Mutating a minibinder against a Xanthomonadaceae TonB family protein

The target is a TonB family protein from Xanthomonadaceae, possibly a single domain of it.

Target sequence: PPSPPLPPGPSEATPGRDSWEGRVMARLERFRRYPVPARARRQEGVAYVRVSLSREGKLLALALENGTGHALLDQAALDTFRRAEPLPPVPADRSAPVELSFPVEFFMR

Starting binder sequence: MKFKNFSITVSDDEDGYTAYLTGTDSEGKLPAIPLRLDKPPPKELKKAILKELKAKQEIFTDPYFKEFAKAFIEELQ

This is the structural model for those sequences.
Amino acid sequence: PPSPPLPPGPSEATPGRDSWEGRVMARLERFRRYPVPARARRQEGVAYVRVSLSREGKLLALALENGTGHALLDQAALDTFRRAEPLPPVPADRSAPVELSFPVEFFMR
Amino acid sequence: MKFKNFSITVSDDEDGYTAYLTGTDSEGKLPAIPLRLDKPPPKELKKAILKELKAKQEIFTDPYFKEFAKAFIEELQ
């Protein structure tokens, strides 16, 4: 790769990737919906969803990497990605398509 | 790699006409591939899906999604 000019210093020198992944997480949270029947049954958990994303943030494919044990929550996690599409565009310094896993959390307060 | 329970669900909304191709695998991962379509006539839906799936299969770099797409193509043929 052609010359990253910044020295490898303290953590404040490397914000880019965490910022993009943070923006994806924020968008997923905006579109996450706790299914009414799952809430009524007090179902909780974290689903880990593996996605393949285009440069523009479009969903090319997705799969549960690790489910919650509850079909309603698992489907809701997958639906979150469908509703959030397009996700923030993949940064120019990364290859596309990109594959990542993201958590989708379902907990009652 | 074994996939089962192939299913196609379509959504026709403001963002367009989308076919969601889903299945299950032996580990319960529930793979899915969304395909954007130009709302084909019902008799041509399978053909449109097959065309778009073959095109999308070539984009995947992840062997898991390539294998799922291949298996779905074989199921539709």
């Amino acid at each position: 790769p052609p010359s990253p000019p910044l020295p490898p210093g303290p953590s404040e020198a490397t914000p880019g990737r965490d910022s993009w992944e943070g923006r994806v997480m924020a968008r997923l949270e905006r579109f996450r919906r706790y299914p009414v029947p799952a809430r009524a049954r007090r179902q909780e958990g974290v689903a880990y969803v593996r996605v393949s994303l285009s440069r523009e943030g479009k969903l090319l494919a997705l799969a549960l990497e690790n489910g919650t044990g509850h079909a309603l929550l698992d489907q809701a996690a997958l639906d979150t990605f469908r509703r959030a599409e397009p996700l923030p565009p993949v940064p120019a310094d990364r290859s596309a398509p990109v594959e990542l896993s993201f958590p989708v959390e379902f907990f009652m307060r | 790699m074994k996939f089962k329970n192939f299913s196609i669900t379509v959504s026709d909304d403001e963002d367009g006409y989308t076919a969601y191709l889903t299945g299950t695998d032996s580990e319960g991962k529930l793979p899915a591939i969304p395909l954007r379509l130009d709302k084909p006539p019902p008799k041509e839906l399978k053909k449109a899906i097959l065309k778009e799936l073959k095109a999308k299969q070539e984009i995947f770099t992840d062997p898991y999604f390539k294998e799922f797409a291949k298996a779905f193509i074989e199921e539709l043929q």

All structures and binding effects here are model predictions, and experiments might show something different.

Round 1 makes I33V in the binder's third strand, and predicted binding is essentially unchanged. Ile33 only grazes the target's Leu60 and Ala61, and valine does the same, while the binder's neighboring Pro34 picks up a contact with Leu60. The extra carbon of isoleucine seems to add little. The starting design remains the running best.

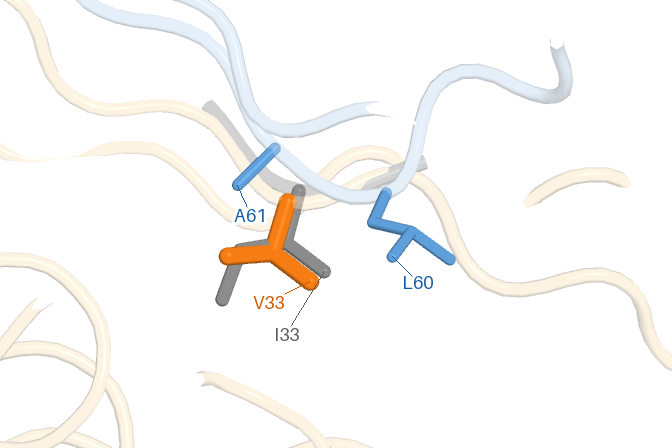
I33V beside the target's Leu60 and Ala61, with the old side chain in gray, the new one in orange and target residues in blue. Throughout, dashed lines are the polar contacts of just the one model drawn; the text counts only contacts that most of the models share.

Round 2 tries F65T in the binder's second helix, and the design ranks far lower. Phe65 lies against the target's Arg50, Ser52, Ala61, Leu62 and Ala63, a patch spanning two strands. With threonine, the model cannot place the binder reliably. A small polar side chain probably cannot stand in for the broad, flat ring.

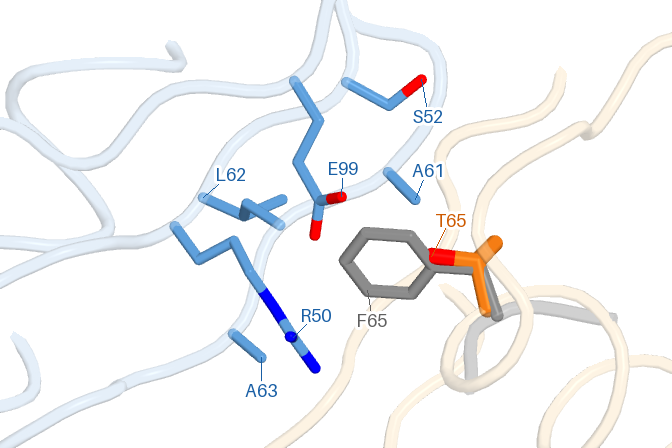
F65T laid onto the earlier design's pose, with the target's Arg50, Ser52, Ala61, Leu62, Ala63 and Glu99.

In round 3, Y64R in the same helix is predicted to weaken binding greatly. Tyr64 has only slight contact with the target's Arg50 and Ala63, yet the variant has no dependable bound structure. A positive charge near Arg50 may be repelled, or the tyrosine may support the binder's own fold.

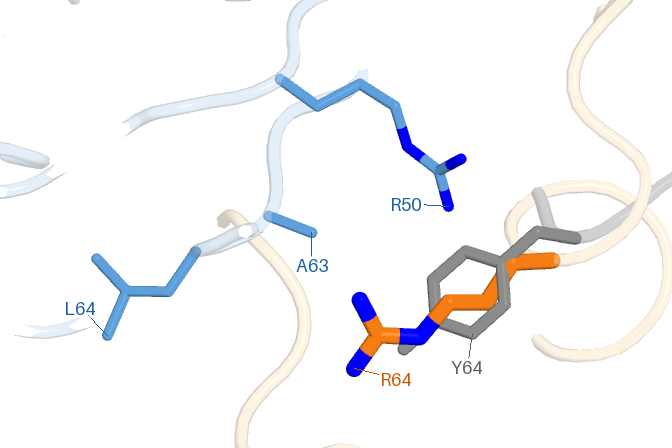
Y64R superimposed on the earlier pose, near the target's Arg50, Ala63 and Leu64.

Round 4 puts I59E into the binder's first helix, and the design ranks about level with the running best. Glutamate, like isoleucine, just brushes the target's Leu60 and Pro97. Elsewhere, the backbone hydrogen bond to the target's Leu64 passes from the binder's Lys29 to Leu30, and the binder's Lys56 loses its hydrogen bond to the Leu60 backbone. This peripheral position evidently tolerates a negative charge, but the mutation is not kept.

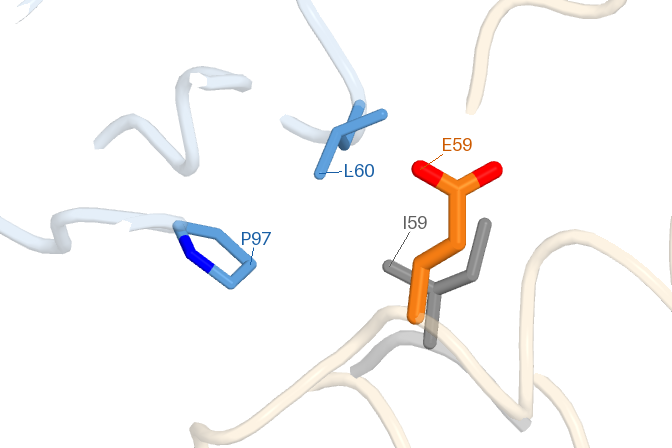
I59E with the target's Leu60 and Pro97.

Round 5 introduces S11E in the binder's first strand, and predicted binding is improved. Neither serine nor glutamate stays in contact with the target, so the contacts do not explain the gain. A longer-range attraction to positive target residues is one possibility. The S11E design becomes the running best, and its mutation is carried forward.

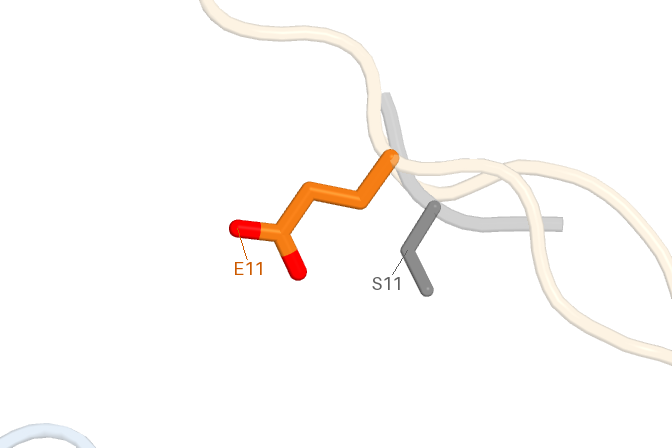
S11E, with no target residue close enough to be drawn.

With I59R in round 6, the design ranks far worse. In the running best, Ile59 rests against the target's Leu60, whereas arginine only skims Ser54, Leu60 and Pro97. The binder's Lys29 also loses its packing against the target's Leu64. A new salt bridge from the binder's Glu11 to the target's Arg82 does not compensate. Since glutamate was tolerated, arginine's length or positive charge is a likelier cause than polarity itself.

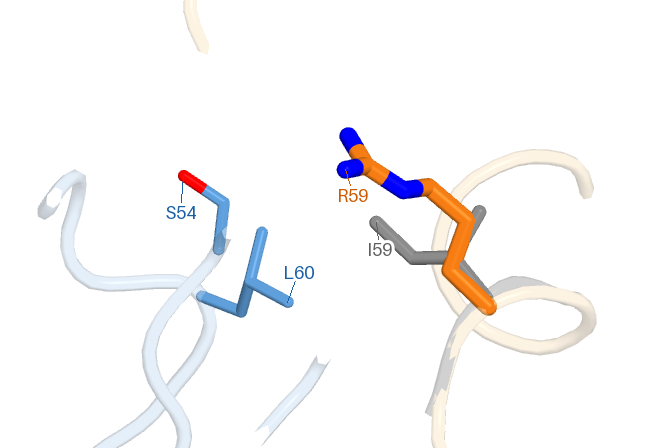
I59R next to the target's Ser54 and Leu60.

Round 7 tests K56S, also in the first helix, and predicted binding is sharply reduced. Lys56 lies along the target's Leu60 and hydrogen bonds to its backbone. With serine, the binder's placement becomes uncertain. Lysine offers a long hydrocarbon stem as well as a polar tip, and serine is probably too short to supply either contact.

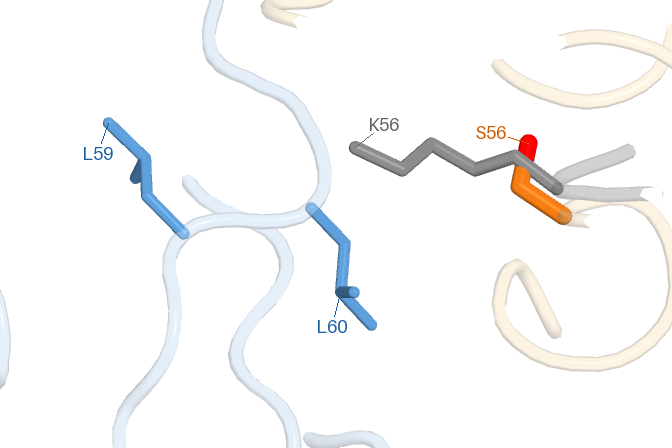
K56S laid onto the earlier pose, beside the target's Leu59 and Leu60.

Round 8 brings F65L, which ranks far below the running best. Leucine keeps the position hydrophobic, but the model finds no convincing complex to replace the one in which Phe65 covers the target's Arg50, Ser52 and Ala61 through Ala63. Hydrophobicity alone appears insufficient, and a branched side chain may fit this surface poorly.

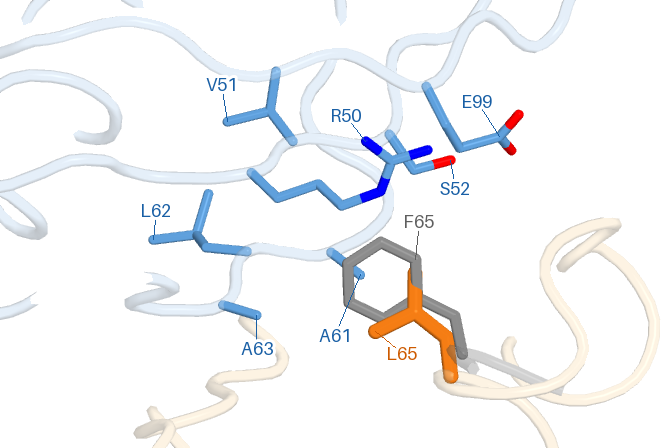
F65L among the target's Arg50, Val51, Ser52, Ala61, Leu62, Ala63 and Glu99.

In round 9, T61I, in the loop between the binder's helices, is predicted to weaken binding severely. Thr61 hydrogen bonds to the target's Glu99, and the isoleucine variant cannot be positioned with confidence. Isoleucine keeps threonine's branching but lacks its hydroxyl, which suggests that the acidic Glu99 needs a polar partner here.

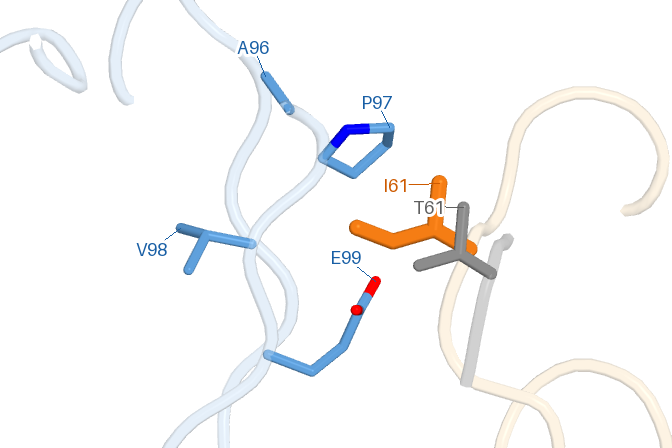
T61I overlaid on the earlier pose, with the target's Ala96, Pro97, Val98 and Glu99.

Round 10 makes I59F, and the design ranks lower. The isoleucine's contact with the target's Leu60 disappears, and phenylalanine manages only a light touch on Pro97. A larger hydrophobic group thus adds no packing here, perhaps because the bulky ring is awkward to accommodate.

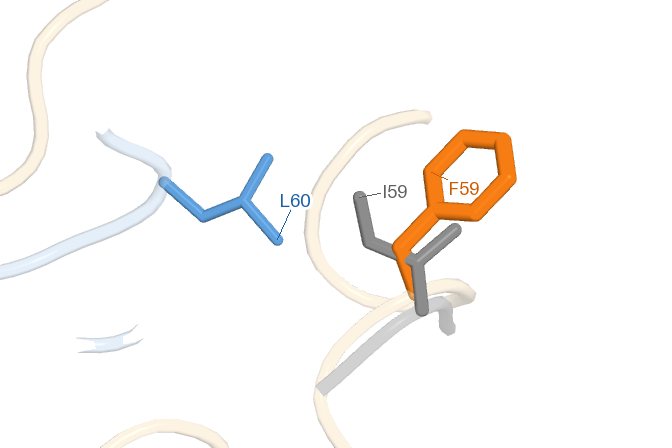
I59F near the target's Leu60.

Round 11 tries P31Y, in the loop before the binder's third strand, and predicted binding is greatly reduced. Pro31 sits lightly by the target's Leu62 and Ala63. Tyrosine makes fuller contact with Ala63, and the Glu11 salt bridge to the target's Arg82 appears again. The binder's Leu30, however, trades its packing against the target's Leu64 for a backbone hydrogen bond. Proline may hold this loop in a useful shape, and the added contacts do not make up for replacing it.

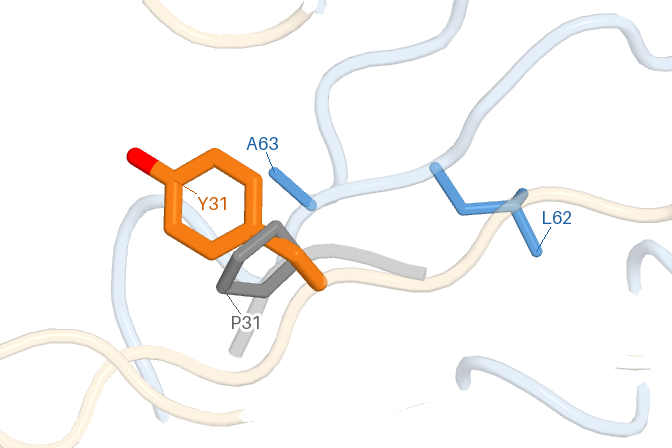
P31Y alongside the target's Leu62 and Ala63.

F65Y, in round 12, ranks much worse. Tyrosine adds only a hydroxyl to the ring that covers the target's Arg50, Ser52 and Ala61 through Ala63, yet no trustworthy bound arrangement emerges. The site may have no room for that group, or no partner to repay the cost of burying it.

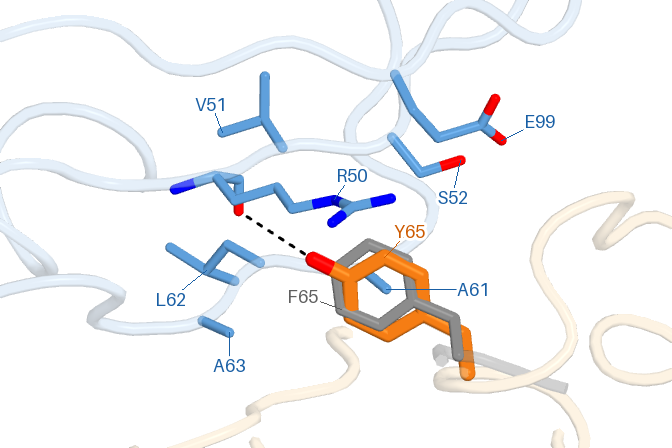
F65Y with the target's Arg50, Val51, Ser52, Ala61, Leu62, Ala63 and Glu99.

Round 13 introduces I59H, leaving predicted binding about the same. Like phenylalanine, histidine gives up the target's Leu60 and only grazes Pro97, and the binder's Lys56 also loses its hydrogen bond to Leu60. Losing the isoleucine's packing therefore cannot by itself explain rounds 6 and 10, and the contacts do not show why histidine fares better. The running best still carries only S11E.

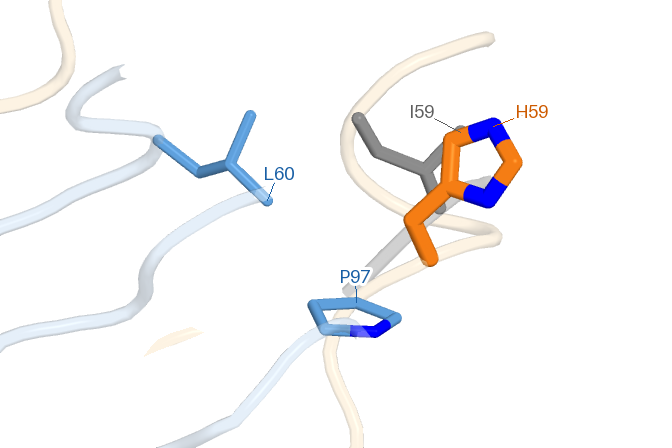
I59H beside the target's Leu60 and Pro97.

In round 14, F65M ranks far lower. Methionine is hydrophobic and flexible, but the model cannot settle the binder onto the target with it in place of the ring. Together with threonine, leucine and tyrosine, this suggests that the patch around the target's Arg50 and Ala61 selects for the particular size and flat, nonpolar shape of phenylalanine.

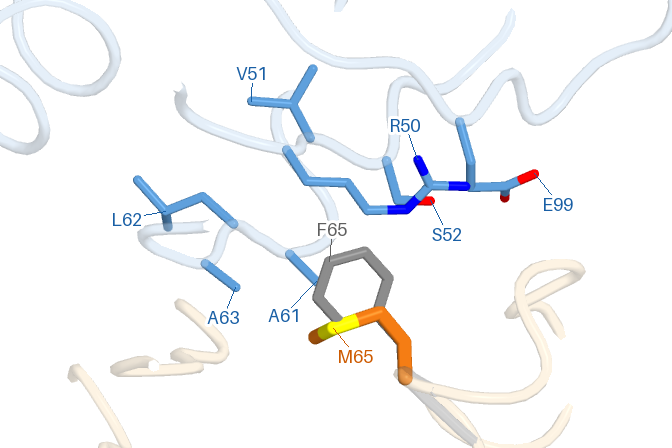
F65M laid onto the earlier pose, among the target's Arg50, Val51, Ser52, Ala61, Leu62, Ala63 and Glu99.

Round 15 tests T61Y, and predicted binding is strongly reduced. Thr61's hydrogen bond to the target's Glu99 gives way to a complex too uncertain to interpret. Tyrosine does have a hydroxyl, but at the far end of a large ring. Taken with T61I, this implies that the position needs a hydrogen bond donor close to the backbone.

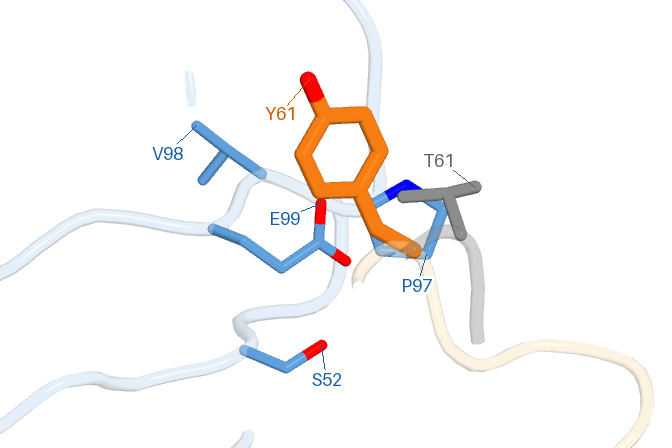
T61Y superimposed on the earlier pose, with the target's Ser52, Pro97, Val98 and Glu99.

With I33E in round 16, the design ranks far worse. Ile33 has only marginal contact with the target's Leu60 and Ala61, but glutamate leaves the binder without a well-defined position. Because valine was tolerated, the likely requirement is a nonpolar side chain that favors a strand. A charge here may be partly buried or may disturb the binder's fold.

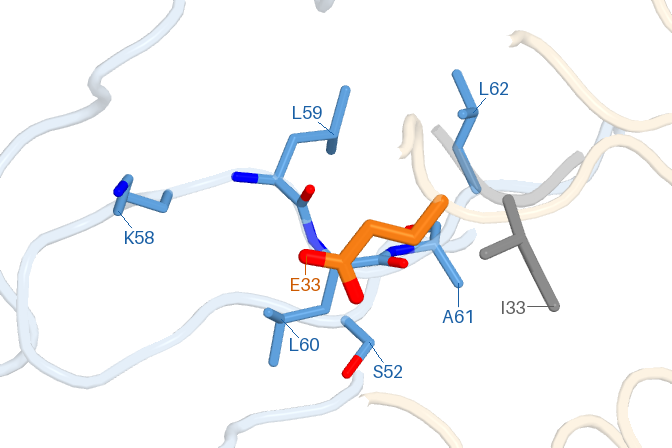
I33E overlaid on the earlier pose, near the target's Ser52 and Lys58 through Leu62.

Round 17 makes D62Q, in the loop before the binder's second helix, and it is predicted to weaken binding greatly. Asp62 forms a salt bridge with the target's Arg50 and lies against Glu99. The glutamine variant yields no reliable complex. Losing the charge that pairs with Arg50 is the probable cause, though the extra length could also matter.

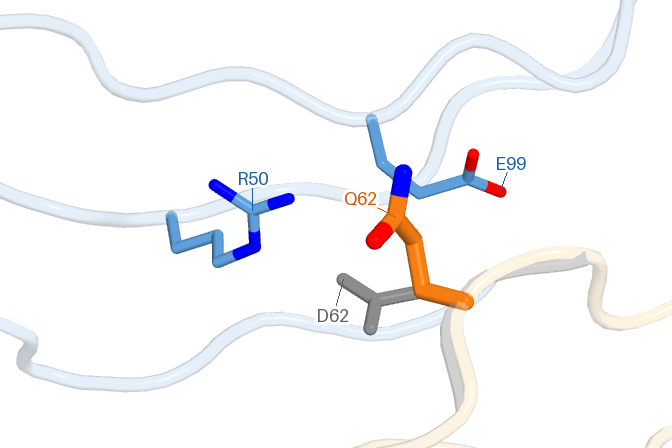
D62Q laid onto the earlier pose, with the target's Arg50 and Glu99.

Round 18 places P34V in the binder's third strand, and the design ranks far higher. Valine keeps proline's contacts with the target's Leu59 and Leu60 and adds a backbone hydrogen bond to Leu60. Proline has no backbone NH to donate, so replacing it plausibly lets the two strands pair further, and valine's branched side chain suits a strand.

The surrounding contacts shift too. The binder's Arg36 now lies against the target's Lys58 and hydrogen bonds to the Leu59 backbone, while the binder's Ile59 moves its packing from Leu60 to Pro97. The binder's Lys56 loses its hydrogen bond to Leu60 but stays against it, and Ala32 loses its packing with the target's Leu62 while keeping their backbone hydrogen bond. P34V is kept.

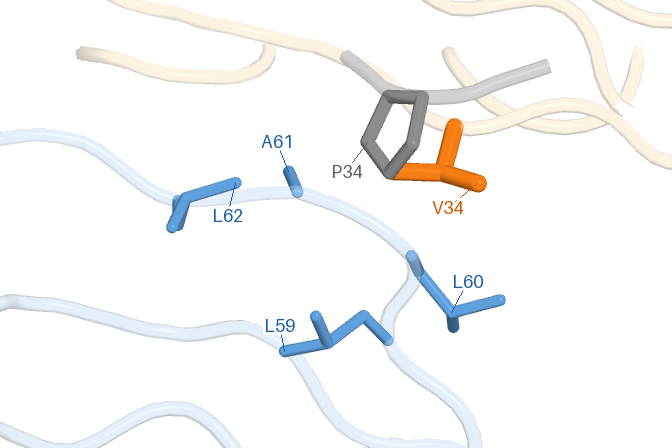
P34V against the target's Leu59, Leu60, Ala61 and Leu62.

The best design overall is S11E/P34V, which ranks far above the start and has a confidently predicted interface.

Final binder sequence: MKFKNFSITVEDDEDGYTAYLTGTDSEGKLPAIVLRLDKPPPKELKKAILKELKAKQEIFTDPYFKEFAKAFIEELQ

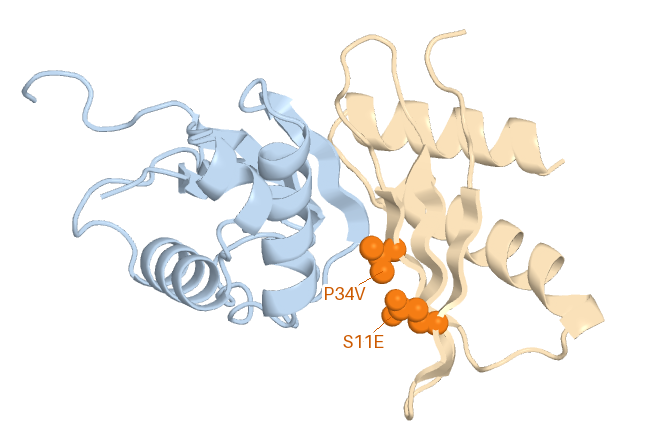
The final complex, with the target in pale blue, the binder in pale orange and the side chains that differ from the start as orange spheres.

For this target, the predictions favor a binder that pairs with the strand running from Leu60 to Leu64. The binder's Lys29, Ala32 and Val34 make backbone hydrogen bonds to the target's Leu64, Leu62 and Leu60, respectively. This pairing is best served by valine rather than proline at binder position 34, a nonpolar residue at 33 and proline retained at 31. At its ends, the binder's Leu30 covers the target's Leu64 and Leu78, and Arg36 forms a salt bridge with the target's Glu85.

Beside that strand, the predictions favor phenylalanine at binder position 65, over the target's Arg50, Ser52, Ala61 and Leu62. They also favor aspartate at 62 for the target's Arg50, threonine at 61 for Glu99, and the long lysine at 56 against Leu60. Glutamate at binder position 11 helps for reasons that remain unclear, and position 59 accepts isoleucine, glutamate or histidine.

The predictions argue against replacing the binder's Phe65, even conservatively, and against neutralizing Asp62, shortening Lys56 to serine or giving position 61 a nonpolar or bulky side chain. They also disfavor glutamate at 33, tyrosine at 31, arginine at 59 or 64, and phenylalanine at 59. Light contact with the target does not mean that a position is free to change.